# Editing an antibody against a DUF861 domain-containing protein

The target was a DUF861 domain-containing protein from Alphaproteobacteria.

Target sequence: MTETRLDYERDGTTYVGEWAADVGAWRVHYDEWEFCHVLEGVCELTPDGGAPQRYTAGDSFVIEPGFSGVWRVVEPMRKRFVVRIG

Starting antibody Fv, numbered sequentially along each chain: VH: EVQLVESGAEVKKPGASVKVSCKASGYTSTERPIHWVRQAPGQRLEWMGWIYPLFNYAKYSQKFQDRVTITRDTSASTAYMELSSLRSEDTAIYYCARTSDDNNYPYYAIEGMKFAYWGQGTLVTVSS VL: QSALTQPASVSGSPGQSITISCTGTSSDIGEDNYISWFQQHPGKAPKLMLYDVSKRASGVSSRFSGSKSGNTASLTISGLQAEDEADYYCSSVNIRIIIVFGGGTKLTVL

Every structure and binding effect described here was computed, and none was measured.

## Round 1: heavy-chain Y108F

Heavy-chain Y108F, in CDR-H3, strengthened predicted binding and gave us a new parent, the design on which further edits were made. The tyrosine had touched target W19, V28 and Y30 and hydrogen-bonded to W71. Phenylalanine lay against target Y30, E32 and V83, and its backbone paired with that of H29. Losing the hydroxyl may have let the ring settle into a more favorable position.

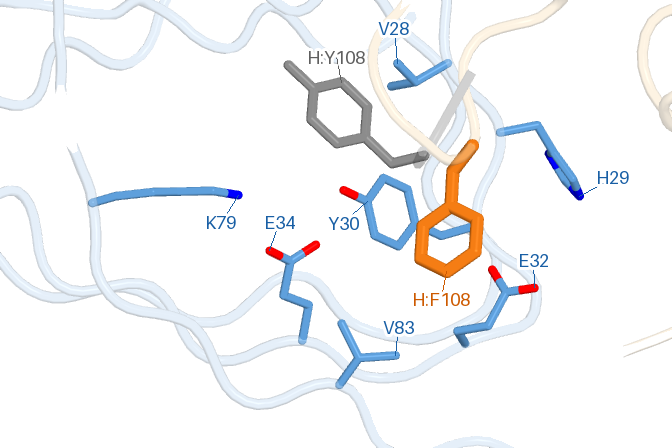
Heavy-chain Y108F, with the old side chain gray, the new one orange, and target residues including H29, Y30, E32 and V83 blue. Each close-up shows one of several predicted models, with close polar atoms joined by dashes; the text goes by what most predictions agree on, which may be fewer bonds.

## Round 2: heavy-chain F55Y

Heavy-chain F55Y, in CDR-H2, scored below the parent and was dropped. The ring stayed against target Y15 and I85 but left F81, while heavy-chain Y57 and K59 lost their hold on target E32. A hydroxyl seemed a poor match for this largely hydrophobic patch.

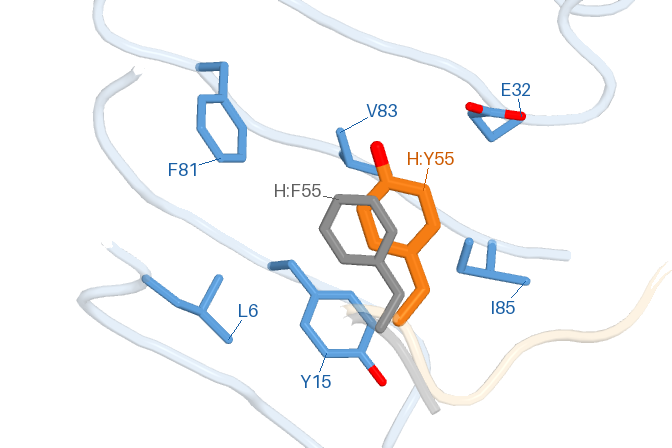
Heavy-chain F55Y with target Y15, E32, F81 and I85.

## Round 3: heavy-chain N103G

With heavy-chain N103G, in CDR-H3, predicted binding hardly moved, so the parent stood. Asparagine had made no consistent contact, and glycine only grazed target M1 and T2, suggesting there was little to lose.

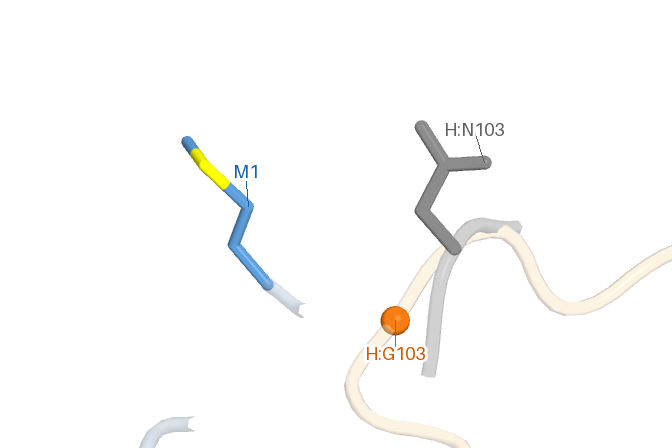
Heavy-chain N103G beside target M1.

## Round 4: heavy-chain P106S

Heavy-chain P106S, in the same loop, scored about level with the parent and was not kept. Proline had rested against target T2, W19 and W26, which serine merely brushed. A new contact between heavy-chain A109 and target W26 may have compensated.

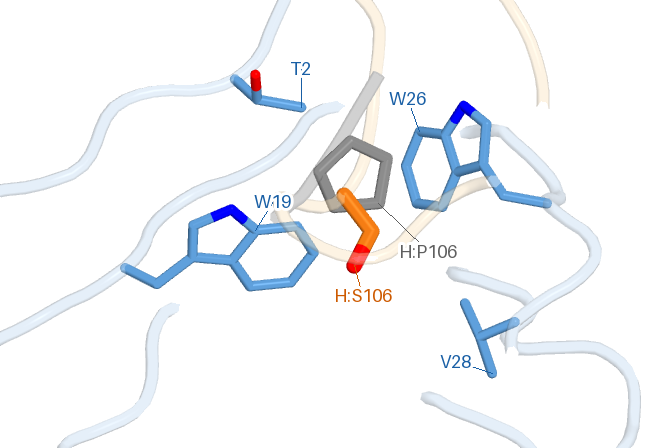
Heavy-chain P106S with target T2, W19, W26 and V28.

## Round 5: heavy-chain N104V

The CDR-H3 edit heavy-chain N104V made little difference to predicted binding and was set aside. Valine gave up a hydrogen bond to the backbone of target M1 but leaned on M1 and T2. Its own backbone still bonded to target W26.

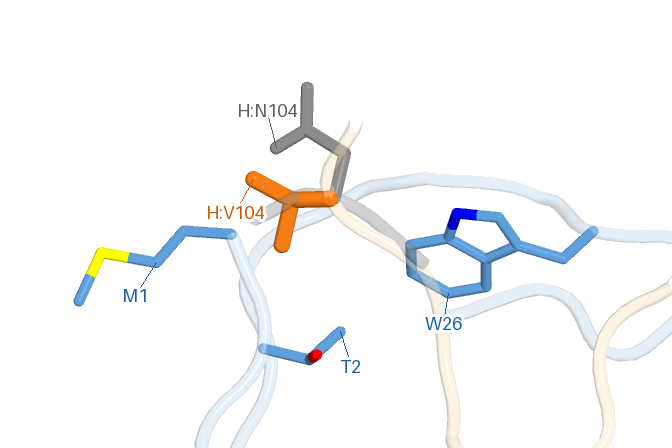
Heavy-chain N104V near target M1, T2 and W26.

## Round 6: heavy-chain F108L

Predicted binding was weaker with heavy-chain F108L, and phenylalanine stayed. Leucine still touched target E32 but lost Y30, V83 and the backbone bond to H29. The backbone pairing of heavy-chain I110 with target R27 also disappeared. A branched side chain apparently could not seat the loop as the flat ring had.

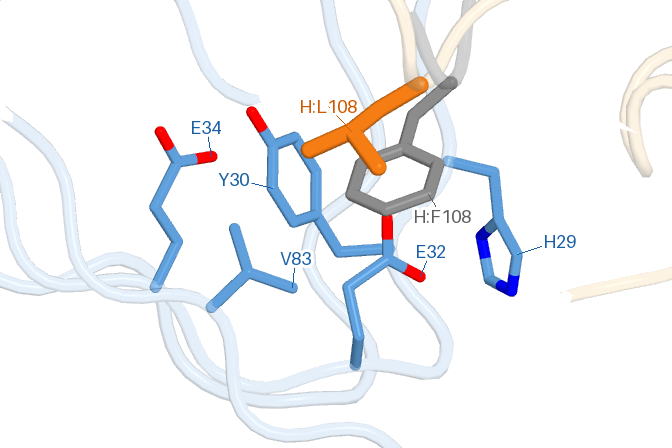
Heavy-chain F108L with target H29, Y30, E32 and V83.

## Round 7: heavy-chain Y52L/I110V

Heavy-chain Y52L/I110V scored above the parent, and both edits were carried forward. Position 52, in CDR-H2, had no lasting target contact before or after. In CDR-H3, valine preserved isoleucine's backbone bond to target R27 and its contacts with R27 and V28, but no longer reached H29. Meanwhile, heavy-chain F55 picked up target V83. The smaller side chains may have eased the overall fit, though neither edit was tested alone.

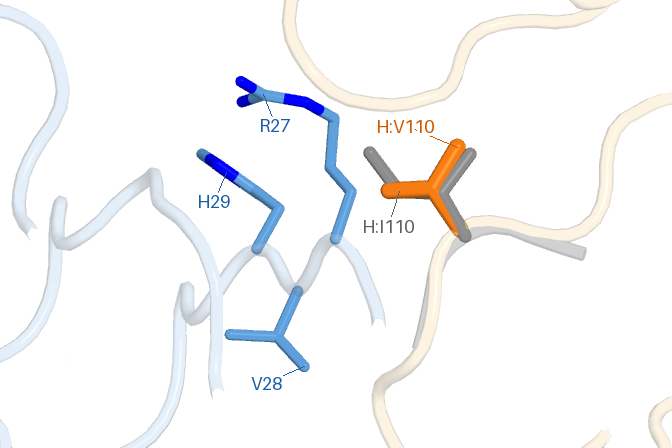
Heavy-chain I110V beside target R27, V28 and H29.

## Round 8: heavy-chain N104F

Heavy-chain N104F left predicted binding about the same and was not adopted. Phenylalanine met target M1 while the backbone bond to W26 was lost, and heavy-chain E31 gained a hydrogen bond to target T2. As with valine, a more hydrophobic residue here brought no clear benefit.

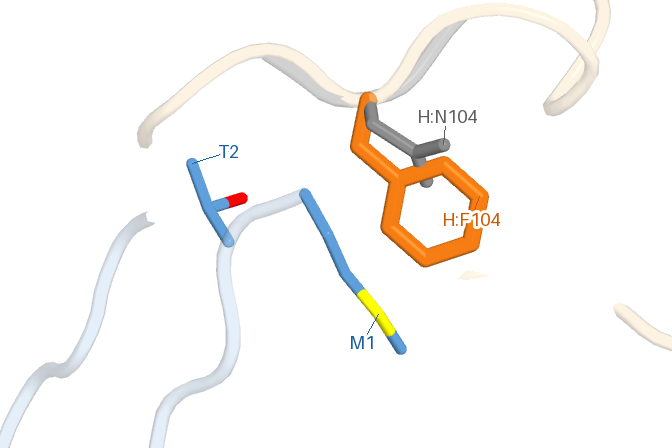
Heavy-chain N104F near target M1 and T2.

## Round 9: heavy-chain Y105W

Next door in CDR-H3, heavy-chain Y105W roughly tied with the parent, which was retained. Either ring lay against target W26. Tryptophan's backbone added a hydrogen bond to target T2, but neither that nor the larger ring appeared to matter much.

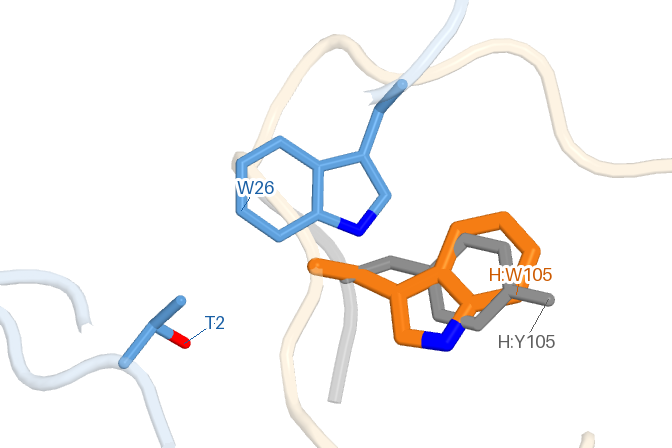
Heavy-chain Y105W with target T2 and W26.

## Round 10: heavy-chain F55L/A109E

Heavy-chain F55L/A109E made predicted binding far weaker and was discarded. In the parent, the phenylalanine had covered target L6, Y15, F81, V83 and I85, while the CDR-H3 alanine skimmed target W26, R27 and V28. The edited antibody could not be placed reliably, so no new contacts explained the result. Removing the ring, introducing a charge close to the target, or both could have been responsible.

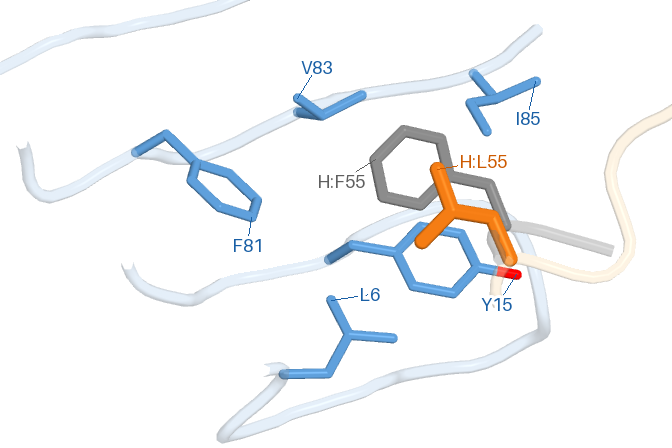
Heavy-chain F55L with target L6, Y15, F81, V83 and I85.

## Round 11: heavy-chain N104Y/F108S

The pair heavy-chain N104Y/F108S scored far below the parent and went no further. At heavy-chain position 104, the backbone bond switched from target W26 to T2. Serine kept target H29 and Y30, touched V28 and hydrogen-bonded to E32, but lost V83, as did heavy-chain F55. Earlier tolerance at position 104 made the missing ring the likelier cause, although this round did not separate the edits.

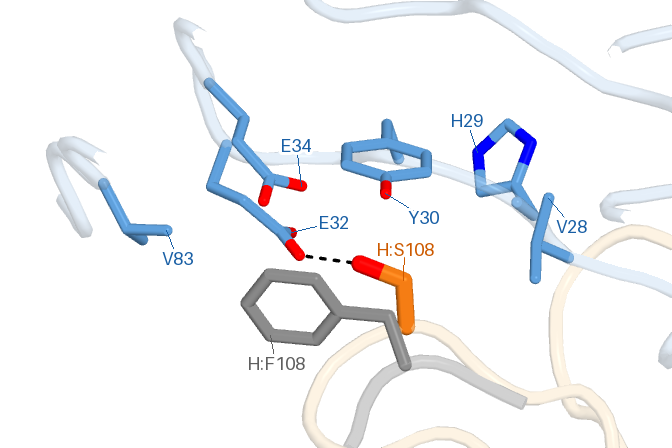
Heavy-chain F108S with target V28, H29, Y30, E32 and V83.

## Round 12: heavy-chain F108L

Tried again on the newer parent, heavy-chain F108L gave far weaker predicted binding and was rejected. This time leucine held target Y30 and lost E32, V83 and the backbone bond to H29. Heavy-chain Y107 and V110 also shed contacts, again suggesting that the ring helped position its neighbors.

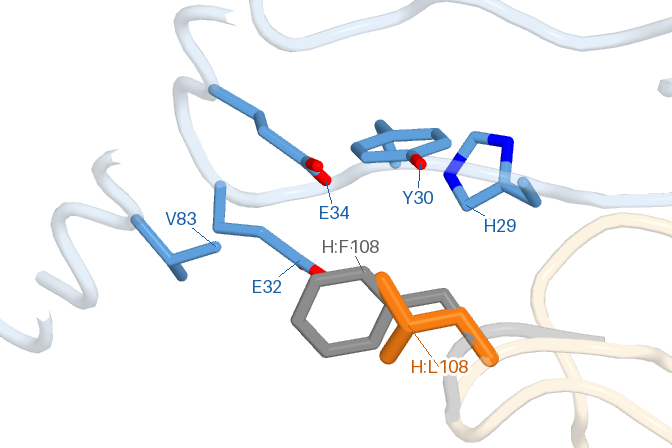
Heavy-chain F108L among target H29, Y30, E32, E34 and V83.

## Round 13: heavy-chain Y107R

Heavy-chain Y107R, in CDR-H3, fell far below the parent, so tyrosine remained. It had rested on target W19 and E34 and hydrogen-bonded to E34 and K79. Arginine offered only a salt bridge to target E34, and heavy-chain F108 lost its backbone bond to target H29. Complementary charge seemed a poor substitute for a ring with a polar tip.

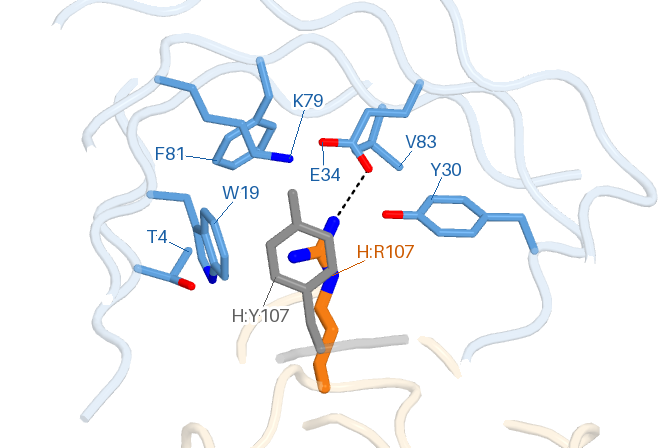
Heavy-chain Y107R with target residues including W19, E34 and K79.

## Round 14: heavy-chain F55Y

When heavy-chain F55Y returned on this parent, predicted binding was far weaker, and the edit was dropped. Tyrosine kept target L6, Y15 and I85 but lost F81 and V83. As in round 2, the hydroxyl probably kept the ring from fitting fully into the patch.

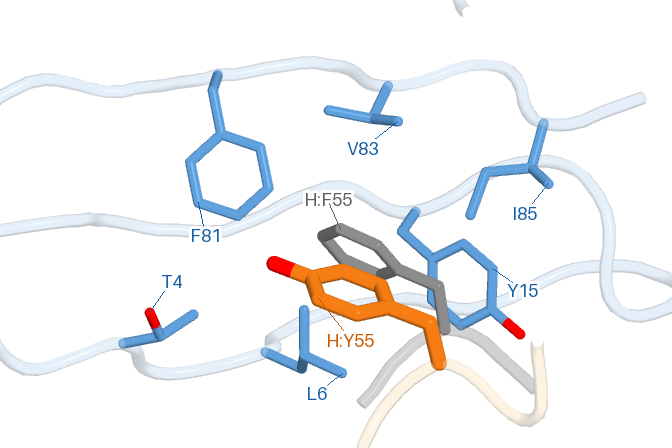
Heavy-chain F55Y among target L6, Y15, F81, V83 and I85.

## Round 15: heavy-chain Y57K/Y107P

Heavy-chain Y57K/Y107P scored far below the parent and was not kept. In CDR-H2, lysine replaced tyrosine's hydrogen bond to target E32 with a salt bridge. Proline touched target W19 and F81 but lacked the hydrogen bonds to E34 and K79. Heavy-chain E31 also let go of target T4, hinting at a wider rearrangement.

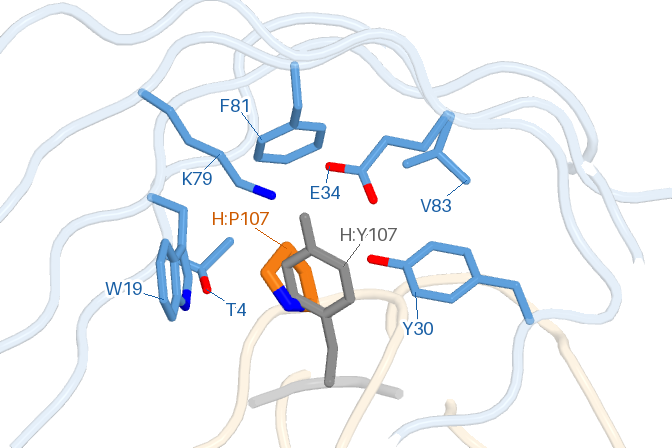
Heavy-chain Y107P with target T4, W19, E34, K79 and F81.

## Round 16: heavy-chain Y57K

On its own, heavy-chain Y57K made predicted binding stronger and joined the parent. Lysine stayed against target I85 but lost tyrosine's contacts with E32, this time forming no salt bridge. Light-chain D32 gained a contact with target R27. A positive charge near target D31 and E32 may have helped, but the contacts did not clearly explain the gain. The result pointed to proline as the main liability in round 15.

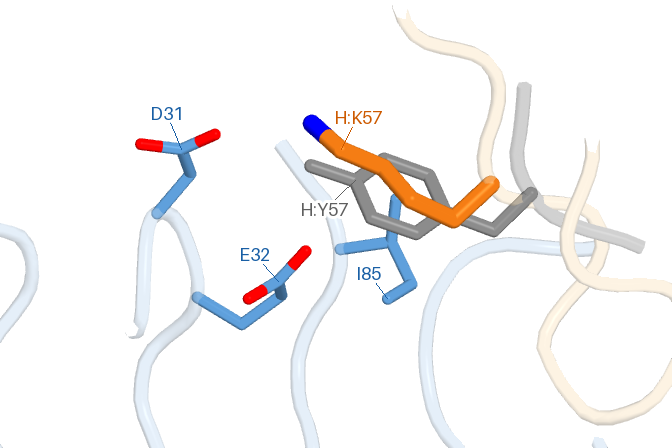
Heavy-chain Y57K near target D31, E32 and I85.

## Round 17: heavy-chain P33L

Predicted binding was essentially unchanged by heavy-chain P33L, in CDR-H1, and proline stayed. Neither residue engaged the target consistently. Light-chain D32 and I97 lost contact with target R27 and H29, respectively, at no evident cost.

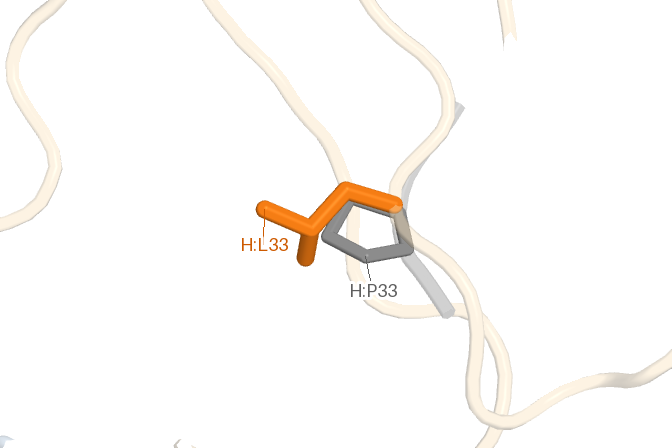
Heavy-chain P33L, with no target residue close enough to be drawn.

## The final design and what the predictions favored

The best design came from round 16. It carried heavy-chain Y52L/Y57K/Y108F/I110V and scored far above the start, with a confidently predicted interface.

Final sequence: VH: EVQLVESGAEVKKPGASVKVSCKASGYTSTERPIHWVRQAPGQRLEWMGWILPLFNKAKYSQKFQDRVTITRDTSASTAYMELSSLRSEDTAIYYCARTSDDNNYPYFAVEGMKFAYWGQGTLVTVSS VL: QSALTQPASVSGSPGQSITISCTGTSSDIGEDNYISWFQQHPGKAPKLMLYDVSKRASGVSSRFSGSKSGNTASLTISGLQAEDEADYYCSSVNIRIIIVFGGGTKLTVL

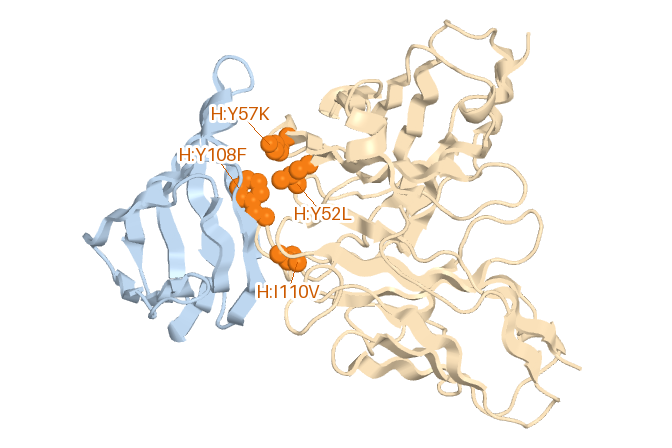
The final complex, with the target pale blue, the binder pale orange and side chains that differ from the start as orange spheres.

Above all, the predictions favored particular aromatic residues at heavy-chain positions 55, 107 and 108. Phenylalanine suited position 55, against target Y15, F81, V83 and I85, and position 108, against target Y30, E32 and V83. Position 107 favored tyrosine, with its ring on target W19 and hydrogen bonds to E34 and K79.

Around these, the backbones of heavy-chain F108 and V110 paired with target H29 and R27, and heavy-chain K59 formed a salt bridge with target D31. Lysine was preferred to tyrosine at heavy-chain position 57, while L52 and V110 were supported only as a pair. The single edits at heavy-chain positions 33 and 103 through 106 changed little.

The predictions argued against a hydroxyl on the ring at heavy-chain position 55 or 108, and against giving up the ring at 107 or 108, even in exchange for a salt bridge or another hydrophobic side chain.